Minibinder design against a Bacillota N-(5'-phosphoribosyl)anthranilate isomerase

The binder covers a patch of this isomerase made of two helical stretches and their neighbouring loops, where an exposed tryptophan and a proline lie among arginines and glutamates. All structures and binding effects here come from computation, and none from measurement.

Target sequence: MRVKLCGLKRAGEVRLAAELGAWACGFVFHPPSPRHLSVREAASLSREAEGLVRVGVFARQEVEAILWIADRVGLDAVQLHRPWRPEEVTRLQRAGLQVIGLVRPGAVPGGDPWCQGPRPDLWLVEPEAGGMGGTGVARDWAALAARMVGTAFPRPMLLAGGLTPENVTAAAEALEPEGVDVSSGIEKAPGLKDPGRMRAFMERVAEIDAQRAGRAGGG

Starting binder, 68 residues: SHFKEFSGYSDAEADVIEAFLILVIYAKDEGEAGRAELEAFLERLKNSDSESERRLQEIFRAYVKEFL

Here is the predicted structure of the unmutated complex.
Amino acid sequence: MRVKLCGLKRAGEVRLAAELGAWACGFVFHPPSPRHLSVREAASLSREAEGLVRVGVFARQEVEAILWIADRVGLDAVQLHRPWRPEEVTRLQRAGLQVIGLVRPGAVPGGDPWCQGPRPDLWLVEPEAGGMGGTGVARDWAALAARMVGTAFPRPMLLAGGLTPENVTAAAEALEPEGVDVSSGIEKAPGLKDPGRMRAFMERVAEIDAQRAGRAGGG
Amino acid sequence: SHFKEFSGYSDAEADVIEAFLILVIYAKDEGEAGRAELEAFLERLKNSDSESERRLQEIFRAYVKEFL
């Protein structure tokens, strides 16, 4: 299972992410966020991130701004953490970038219309804050999965929203994502990662992978 | 594309571009106050002693016209 460790602000955090075998690191370009990086800071961290997929996270920028930042920083992928249009995905992919598109399941009964259009390379599935997203407060992932009956989950799925070392197993069992994305759940303070929690999160995912491999091999 | 000619600019020019992109976000999020800050910034660049800042201001106004 792919793991994206998001909101990294320090070279030591980026190096630890690579050492732990993460798939990707996330750099946030959103000035109100405690995880925000300047373009200069992100370019410096990008050079420390060889071996990781370098993902830029964009909440408010138009595609032209995203392309400029991606080129300046040396990003491999962009995460559109906002409503997005198929033509944006196409422009970014033509520039050689992988695209991670936000979707919030359960907002529209009967499915999300993004699932039927031109496709990002990965779908970031983040439940709405009023239900299961945003707070890290106790989650019932089985209840979330049950509410989504009849809703097509877009694949490949990167599951996000309040994941922690303590809940990622339950979330992955309920939703069976191709990957997971974590930010605040591995922090000791906003914008400051906890190395012990980073390691614990990666250990939990390795355990999930071993269990999935045992089930497949047992057939 | 408004920004394709920016890929070869200096670090100082890139800082100006980044400052502009941040102000665009605030113009979207903070209504009239955010737009006033953006206009003040563009006017300051228009009156700059730097030819590159004056040129950037023209490019930024074209961007604002299209996206705001």
């Amino acid at each position: 299972m792919r793991v994206k460790l998001c909101g990294l602000k320090r070279a030591g955090e980026v190096r630890l992410a690579a050492e732990l075998g993460a798939w990707a690191c996330g750099f946030v370009f959103h000035p109100p966020s405690p995880r925000h990086l300047s373009v200069r800071e992100a370019a410096s961290l990008s050079r420390e991130a060889e071996g990781l997929v370098r993902v830029g996270v964009f909440a408010r920028q138009e595609v032209e701004a995203i392309l400029w930042i991606a080129d300046r920083v040396g990003l491999d992928a962009v995460q559109l953490h906002r409503p997005w249009r198929p033509e944006e995905v196409t422009r970014l992919q033509r520039a050689g970038l992988q695209v991670i598109g936000l979707v919030r399941p359960g907002a529209v009964p009967g499915g999300d219309p993004w699932c039927q259009g031109p496709r990002p390379d990965l779908w970031l599935v983040e439940p709405e804050a009023g239900g299961m997203g945003g707070t890290g407060v106790a989650r019932d992932w089985a209840a979330l999965a049950a509410r989504m009956v009849g809703t097509a989950f877009p694949r490949p799925m990167l599951l996000a929203g309040g994941l922690t070392p303590e809940n990622v197993t339950a979330a992955a069992e309920a939703l069976e994502p191709e990957g997971v994305d974590v930010s605040s759940g591995i922090e000791k303070a906003p914008g400051l990662k906890d190395p012990g929690r980073m390691r614990a999160f990666m250990e939990r995912v390795a355990e999930i992978d071993a269990q999935r491999a045992g089930r497949a091999g047992g057939g | 594309s408004h920004f394709k000619e920016f890929s070869g600019y200096s670090d100082a020019e890139a800082d100006v571009i980044e400052a502009f992109l941040i102000l665009v976000i605030y113009a979207k999020d903070e209504g009239e106050a955010g737009r006033a800050e953006l206009e003040a910034f563009l006017e300051r660049l228009k009156n700059s002693d730097s030819e590159s800042e004056r040129r950037l201001q023209e490019i930024f106004r074209a961007y604002v016209k299209e996206f705001l």

The binder's second helix runs across the patch. Its Asp11 and Asp15 pair with target arginines, its Ala14, Ile17 and Leu21 lie against target Trp68, and its Ile25, Lys28 and Asp29 reach the loop around target Arg60. The binder's first and fourth helices meet at target Glu64.

1. With S7K/E18F, the binder is predicted to hold the target far less firmly. Binder Ser7 only grazes target Asp71, whereas Glu18, in the second helix, rests on target Ser38 and Val39 and hydrogen-bonds to the Val39 backbone. Phenylalanine cannot make that bond, but the mutant has no reliable placement on the target, so the cause remains open.

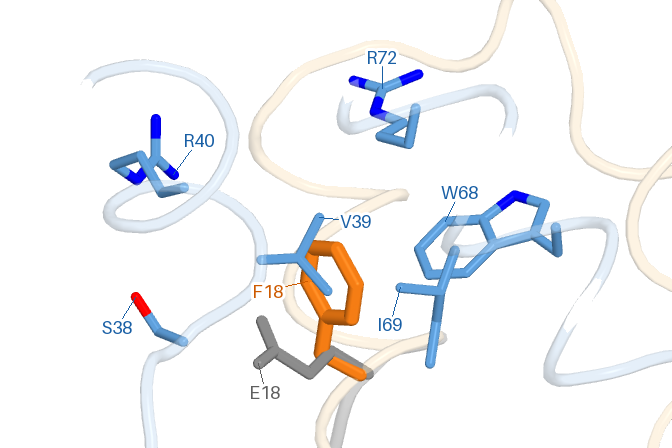
E18F is laid onto the earlier design's pose near target Ser38 and Val39, with the old side chain gray, the new one orange and target residues blue. Each close-up shows one of several predicted models, with close polar atoms joined by dashes; only those that persist from model to model count as bonds in the text.

2. With S10E/K28A, the binder appears in the model to bind much less tightly. Binder Lys28 hydrogen-bonds to the backbone of target Arg60 and forms a salt bridge with Glu62; alanine does neither. In the binder's loop, Glu10 finds no lasting partner where serine brushed target Arg72. The binder shifts, and its Phe3 and Phe67 lose contact with target Glu64 and Glu62, respectively. Losing the lysine anchor is a plausible cause, though it is not tested alone.

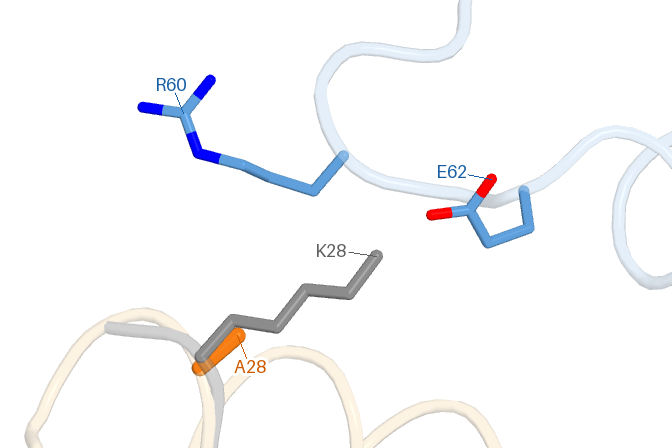
K28A is shown with target Arg60 and Glu62.

3. Under F3Y/E18D, the predicted interface becomes far weaker. Phe3, in the binder's first helix, lies against target Glu64, Ala65 and Trp68, and tyrosine adds a hydroxyl that may be hard to accommodate there. Asp18 keeps the glutamate's charge on a shorter side chain. No dependable complex emerges to show which edit matters.

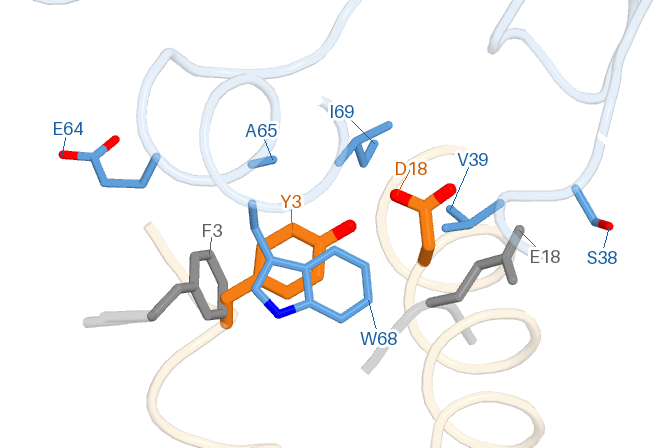
E18D and F3Y are shown with target Ser38, Val39, Glu64, Ala65 and Trp68.

4. The I17E/E18S mutant's computed affinity probably sinks far below that of the best design so far. Binder Ile17 covers part of target Trp68, and glutamate would put a charge against that largely nonpolar ring. Ser18 has less reach toward the target's Val39 backbone. Either could cost binding, but the mutant's position is too uncertain to tell.

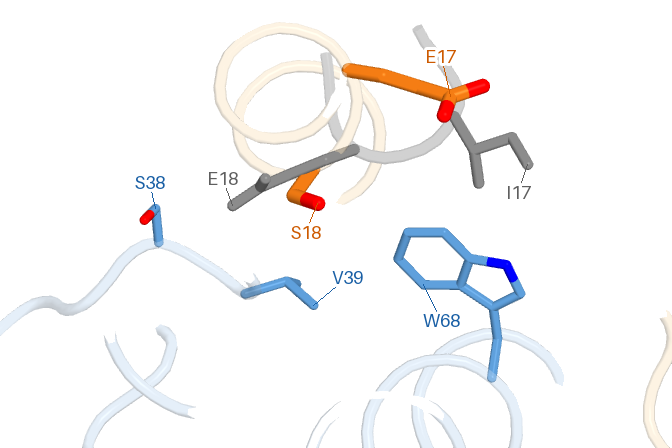
E18S and I17E are shown with target Ser38, Val39 and Trp68.

5. The takeaway for F6A/E18Y is that predicted binding holds about steady. Binder Tyr18 gives up the Val39 backbone bond, but lies against target Phe29, His36, Ser38, Val39 and Ile69 and hydrogen-bonds to His36. Where binder Phe6 has no stable contact, Ala6 touches target Trp68, Asp71 and Arg72, and its backbone bonds to the last two. Binder Leu21 trades target Trp68 for Ile69, and Tyr63 settles on target Glu64. The gains may simply offset the losses, and the starting design is retained.

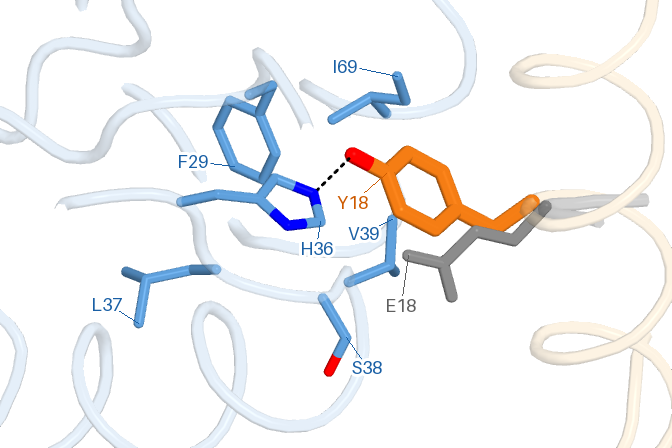
E18Y is shown with target Phe29, His36, Ser38, Val39 and Ile69.

6. F6Y/Y63L greatly weakens the modelled interaction with the target. The edits add a hydroxyl at binder position 6 and remove an aromatic ring from the fourth helix, where Tyr63 only skims target Glu62, Glu64 and Ala65. The mutant cannot be placed with confidence, and such marginal starting contacts do not explain so large a loss.

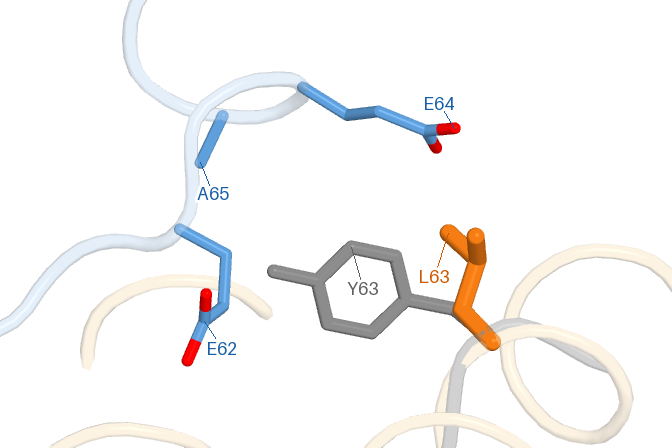
Y63L is laid onto the earlier design's pose beside target Glu62, Glu64 and Ala65.

7. With F6N/E18T, the binder is expected to hold the target much less firmly. Asn6 puts a polar group in place of a first-helix ring that has no steady target partner. Thr18 is short and branched, and may not reach the target's Val39 backbone as glutamate does. Without a trustworthy bound structure, the reason is uncertain.

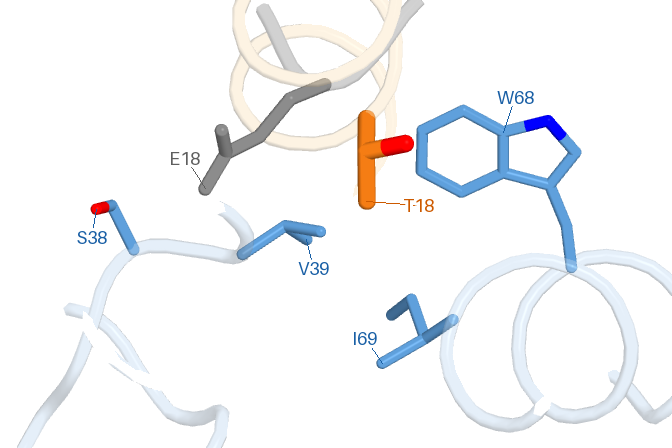
E18T is shown with target Ser38, Val39, Trp68 and Ile69.

8. With A14V/I25E, the binder appears to bind far less tightly in the prediction. Binder Val14 keeps alanine's contacts with target Trp68 and Arg72. Glu25 still meets target Arg60 and Gln61, but loses isoleucine's contact with Pro31 and forms no salt bridge with the arginine. A new hydrogen bond from binder Ser1 to target Glu64 does not compensate. Position 25 may need nonpolar bulk, although crowding by Val14 could also contribute.

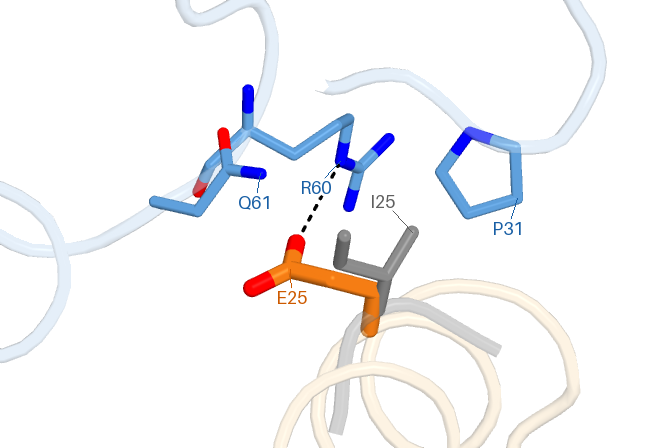
I25E is shown with target Pro31, Arg60 and Gln61.

9. Under H2N/D11W, the computed interface becomes much weaker. Binder Asp11, early in the second helix, forms salt bridges with both Arg40 and Arg72 of the target, which a bulky, neutral tryptophan cannot replace. Asn2 replaces a histidine that leans on target Glu64 and bonds to it through the backbone. Losing the bridges seems the likelier cause, but the model offers no convincing arrangement in which to check.

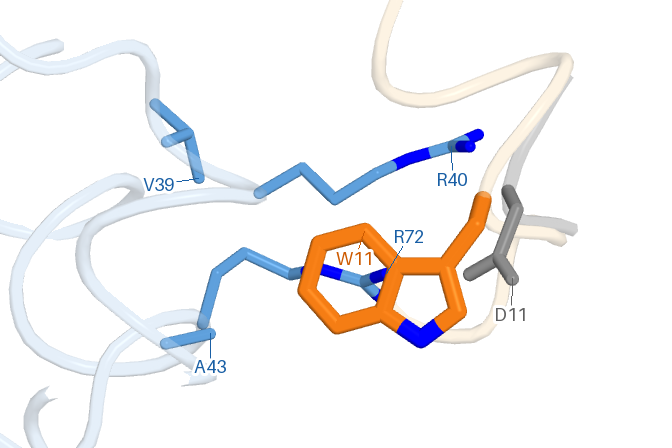
D11W is shown with target Val39, Arg40, Ala43 and Arg72.

10. The Y9V/F67Y mutant's predicted affinity probably rises above that of the best design so far. In the binder's fourth helix, Phe67 rests on target Glu62 and Glu64; Tyr67 keeps the Glu62 contact and hydrogen-bonds to Glu64, a natural partner for a hydroxyl. In the loop, Val9 preserves the backbone bond to target Arg72, which evidently needs no ring. The binder's first helix also gains hydrogen bonds, from Ser1 and the Phe3 backbone to target Glu64 and from the Phe6 backbone to Trp68. Either edit may contribute, and both are carried forward.

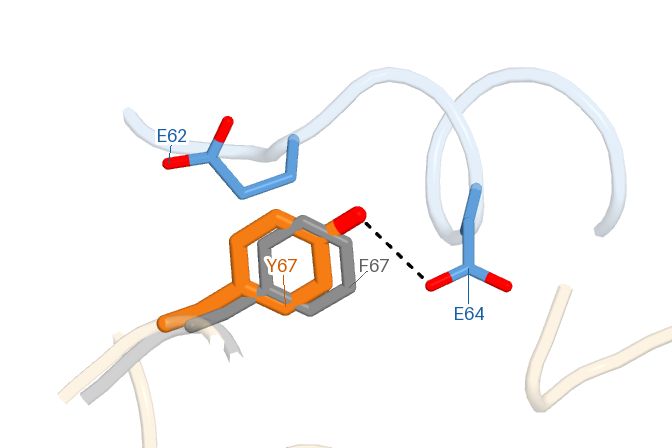
F67Y is shown with target Glu62 and Glu64.

11. The takeaway for A14K/I17V is that predicted binding deteriorates sharply. Both binder residues lie against target Trp68. Lysine brings a long, positive side chain to that spot, near target Arg72, while valine trims the nonpolar cover. No credible complex results, but the outcome agrees with the earlier edits at these positions in suggesting a close fit around the tryptophan.

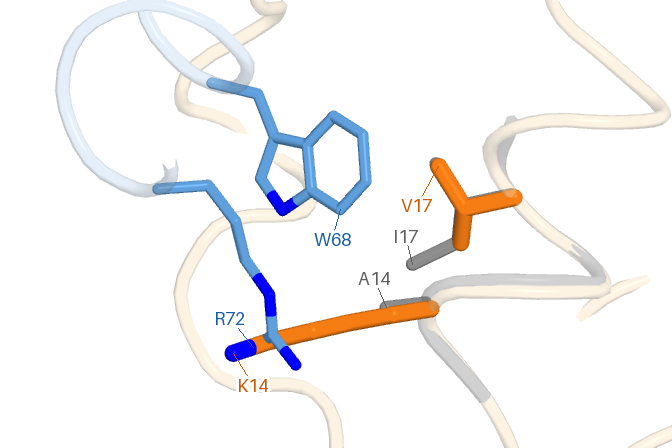
A14K and I17V are laid onto the earlier design's pose beside target Trp68 and Arg72.

12. I25V/E66K weakens the computed interaction with the target. Binder Lys66 turns a like-charge pairing with target Glu64 into a salt bridge, yet binder Ser1 and His2 lose their hold on that same glutamate. Val25 keeps target Pro31 and Arg60 but no longer reaches Gln61. New contacts from binder Tyr26 to target Pro31 and Pro32, and from Lys28 to Arg60, do not make up the difference. The salt bridge may come at the expense of the first helix's contacts.

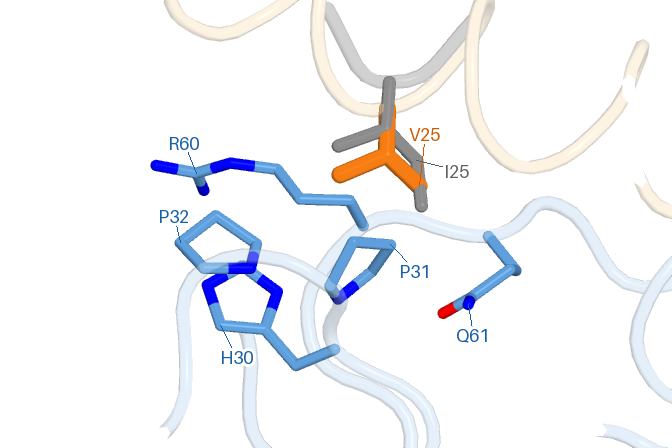
I25V is shown with target Pro31, Pro32, Arg60 and Gln61.

13. With E18D/I22T, the binder is predicted to hold the target more firmly. Binder Asp18 leaves target Ser38 but keeps its contact and backbone hydrogen bond with Val39, and Thr22 touches target Pro31 as isoleucine does. Binder Tyr26 now rests on Pro31 and Tyr67 on target Glu64, while Ser1 loses its bond. The smaller side chains may let the second helix seat better. E18D also appears in mutant 3, so that loss probably reflects F3Y or the different background. Both edits are carried forward.

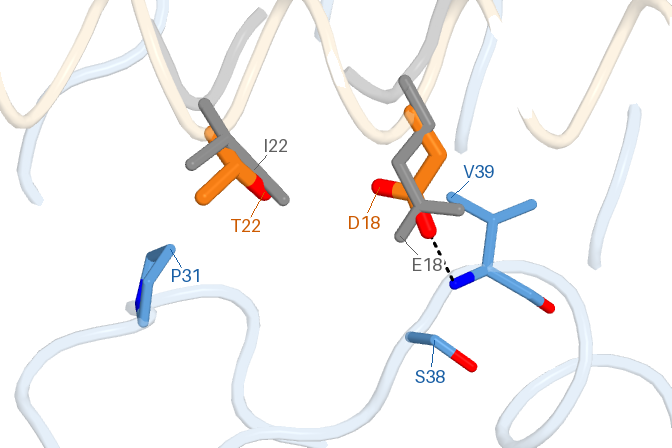
E18D and I22T are shown with target Pro31, Ser38 and Val39.

14. With Y26L/Y63K, the modelled binder appears to bind less tightly. Binder Leu26 only grazes target Pro31 and Pro32, where tyrosine offers Pro31 an aromatic ring, a common partner for proline. Binder Tyr63 lies against target Glu64 in the best design so far, but Lys63 makes no lasting contact despite its complementary charge. Binder His2 also loses its bond to Glu64, and Tyr67 its packing there. Both rings may help, though their effects are not separated.

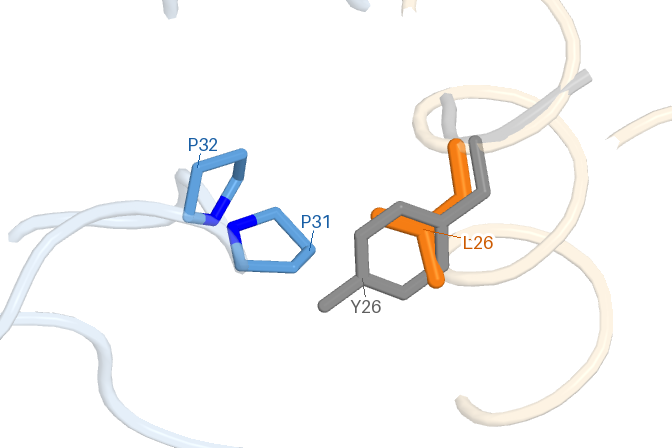
Y26L is shown with target Pro31 and Pro32.

15. Under H2F/Y63Q, the predicted interface becomes weaker. Binder Phe2 loses histidine's backbone bond to target Glu64 and lies on Glu64, Ala65 and Trp68. It apparently displaces binder Phe3, which moves from target Glu64 and Ala65 to Leu67 and Asp71. Gln63 has no steady partner, so the tyrosine's contact with Glu64 goes too. The added ring seems to rearrange the interface more than reinforce it.

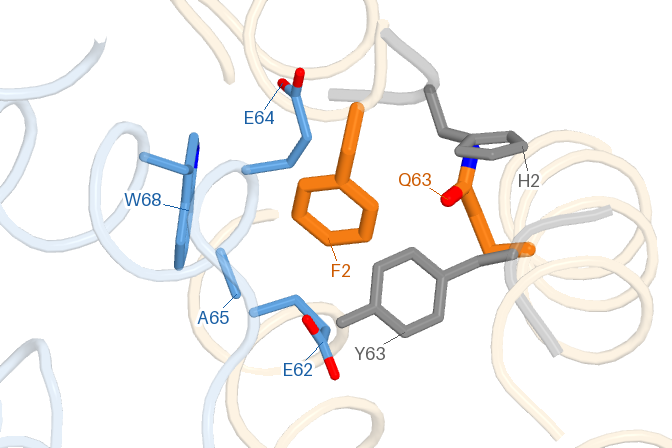
H2F and Y63Q are shown with target Glu62, Glu64, Ala65 and Trp68.

The best design overall is mutant 13, which carries Y9V/E18D/I22T/F67Y. It is predicted to bind far better than the start, and its interface is modelled with confidence.

Final binder: SHFKEFSGVSDAEADVIDAFLTLVIYAKDEGEAGRAELEAFLERLKNSDSESERRLQEIFRAYVKEYL

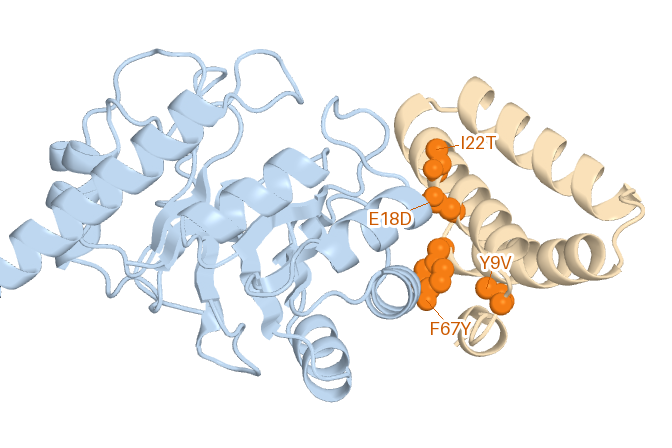
The final complex is shown with the target pale blue, the binder pale orange and the side chains that differ from the start as orange spheres.

Since every mutant pairs two edits, preferences at single positions remain inferences. The predictions favor a close nonpolar fit around target Trp68, supplied by binder Phe3, Ala14, Ile17 and Leu21. They favor complementary charges on either side: binder Asp11 and Asp15 for target Arg40, Asp11 also for Arg72, and Lys28 and Asp29 for Glu62 and Arg60.

At target Val39, the favored design offers the backbone a short acid, Asp18, although tyrosine is tolerated there alongside F6A. Target Pro31 is covered by binder Thr22, Ile25 and Tyr26. Target Glu64 is best served by binder His2 and Tyr63 together with a hydrogen bond from Tyr67.

The predictions argue against added bulk or charge beside target Trp68, a shorter or acidic residue at binder position 25, and removing the charges at 11 or 28. All three mutants that replace binder Tyr63 fare worse, as do both that put a lysine next to target Glu64, so charge matching alone is a poor guide at that glutamate.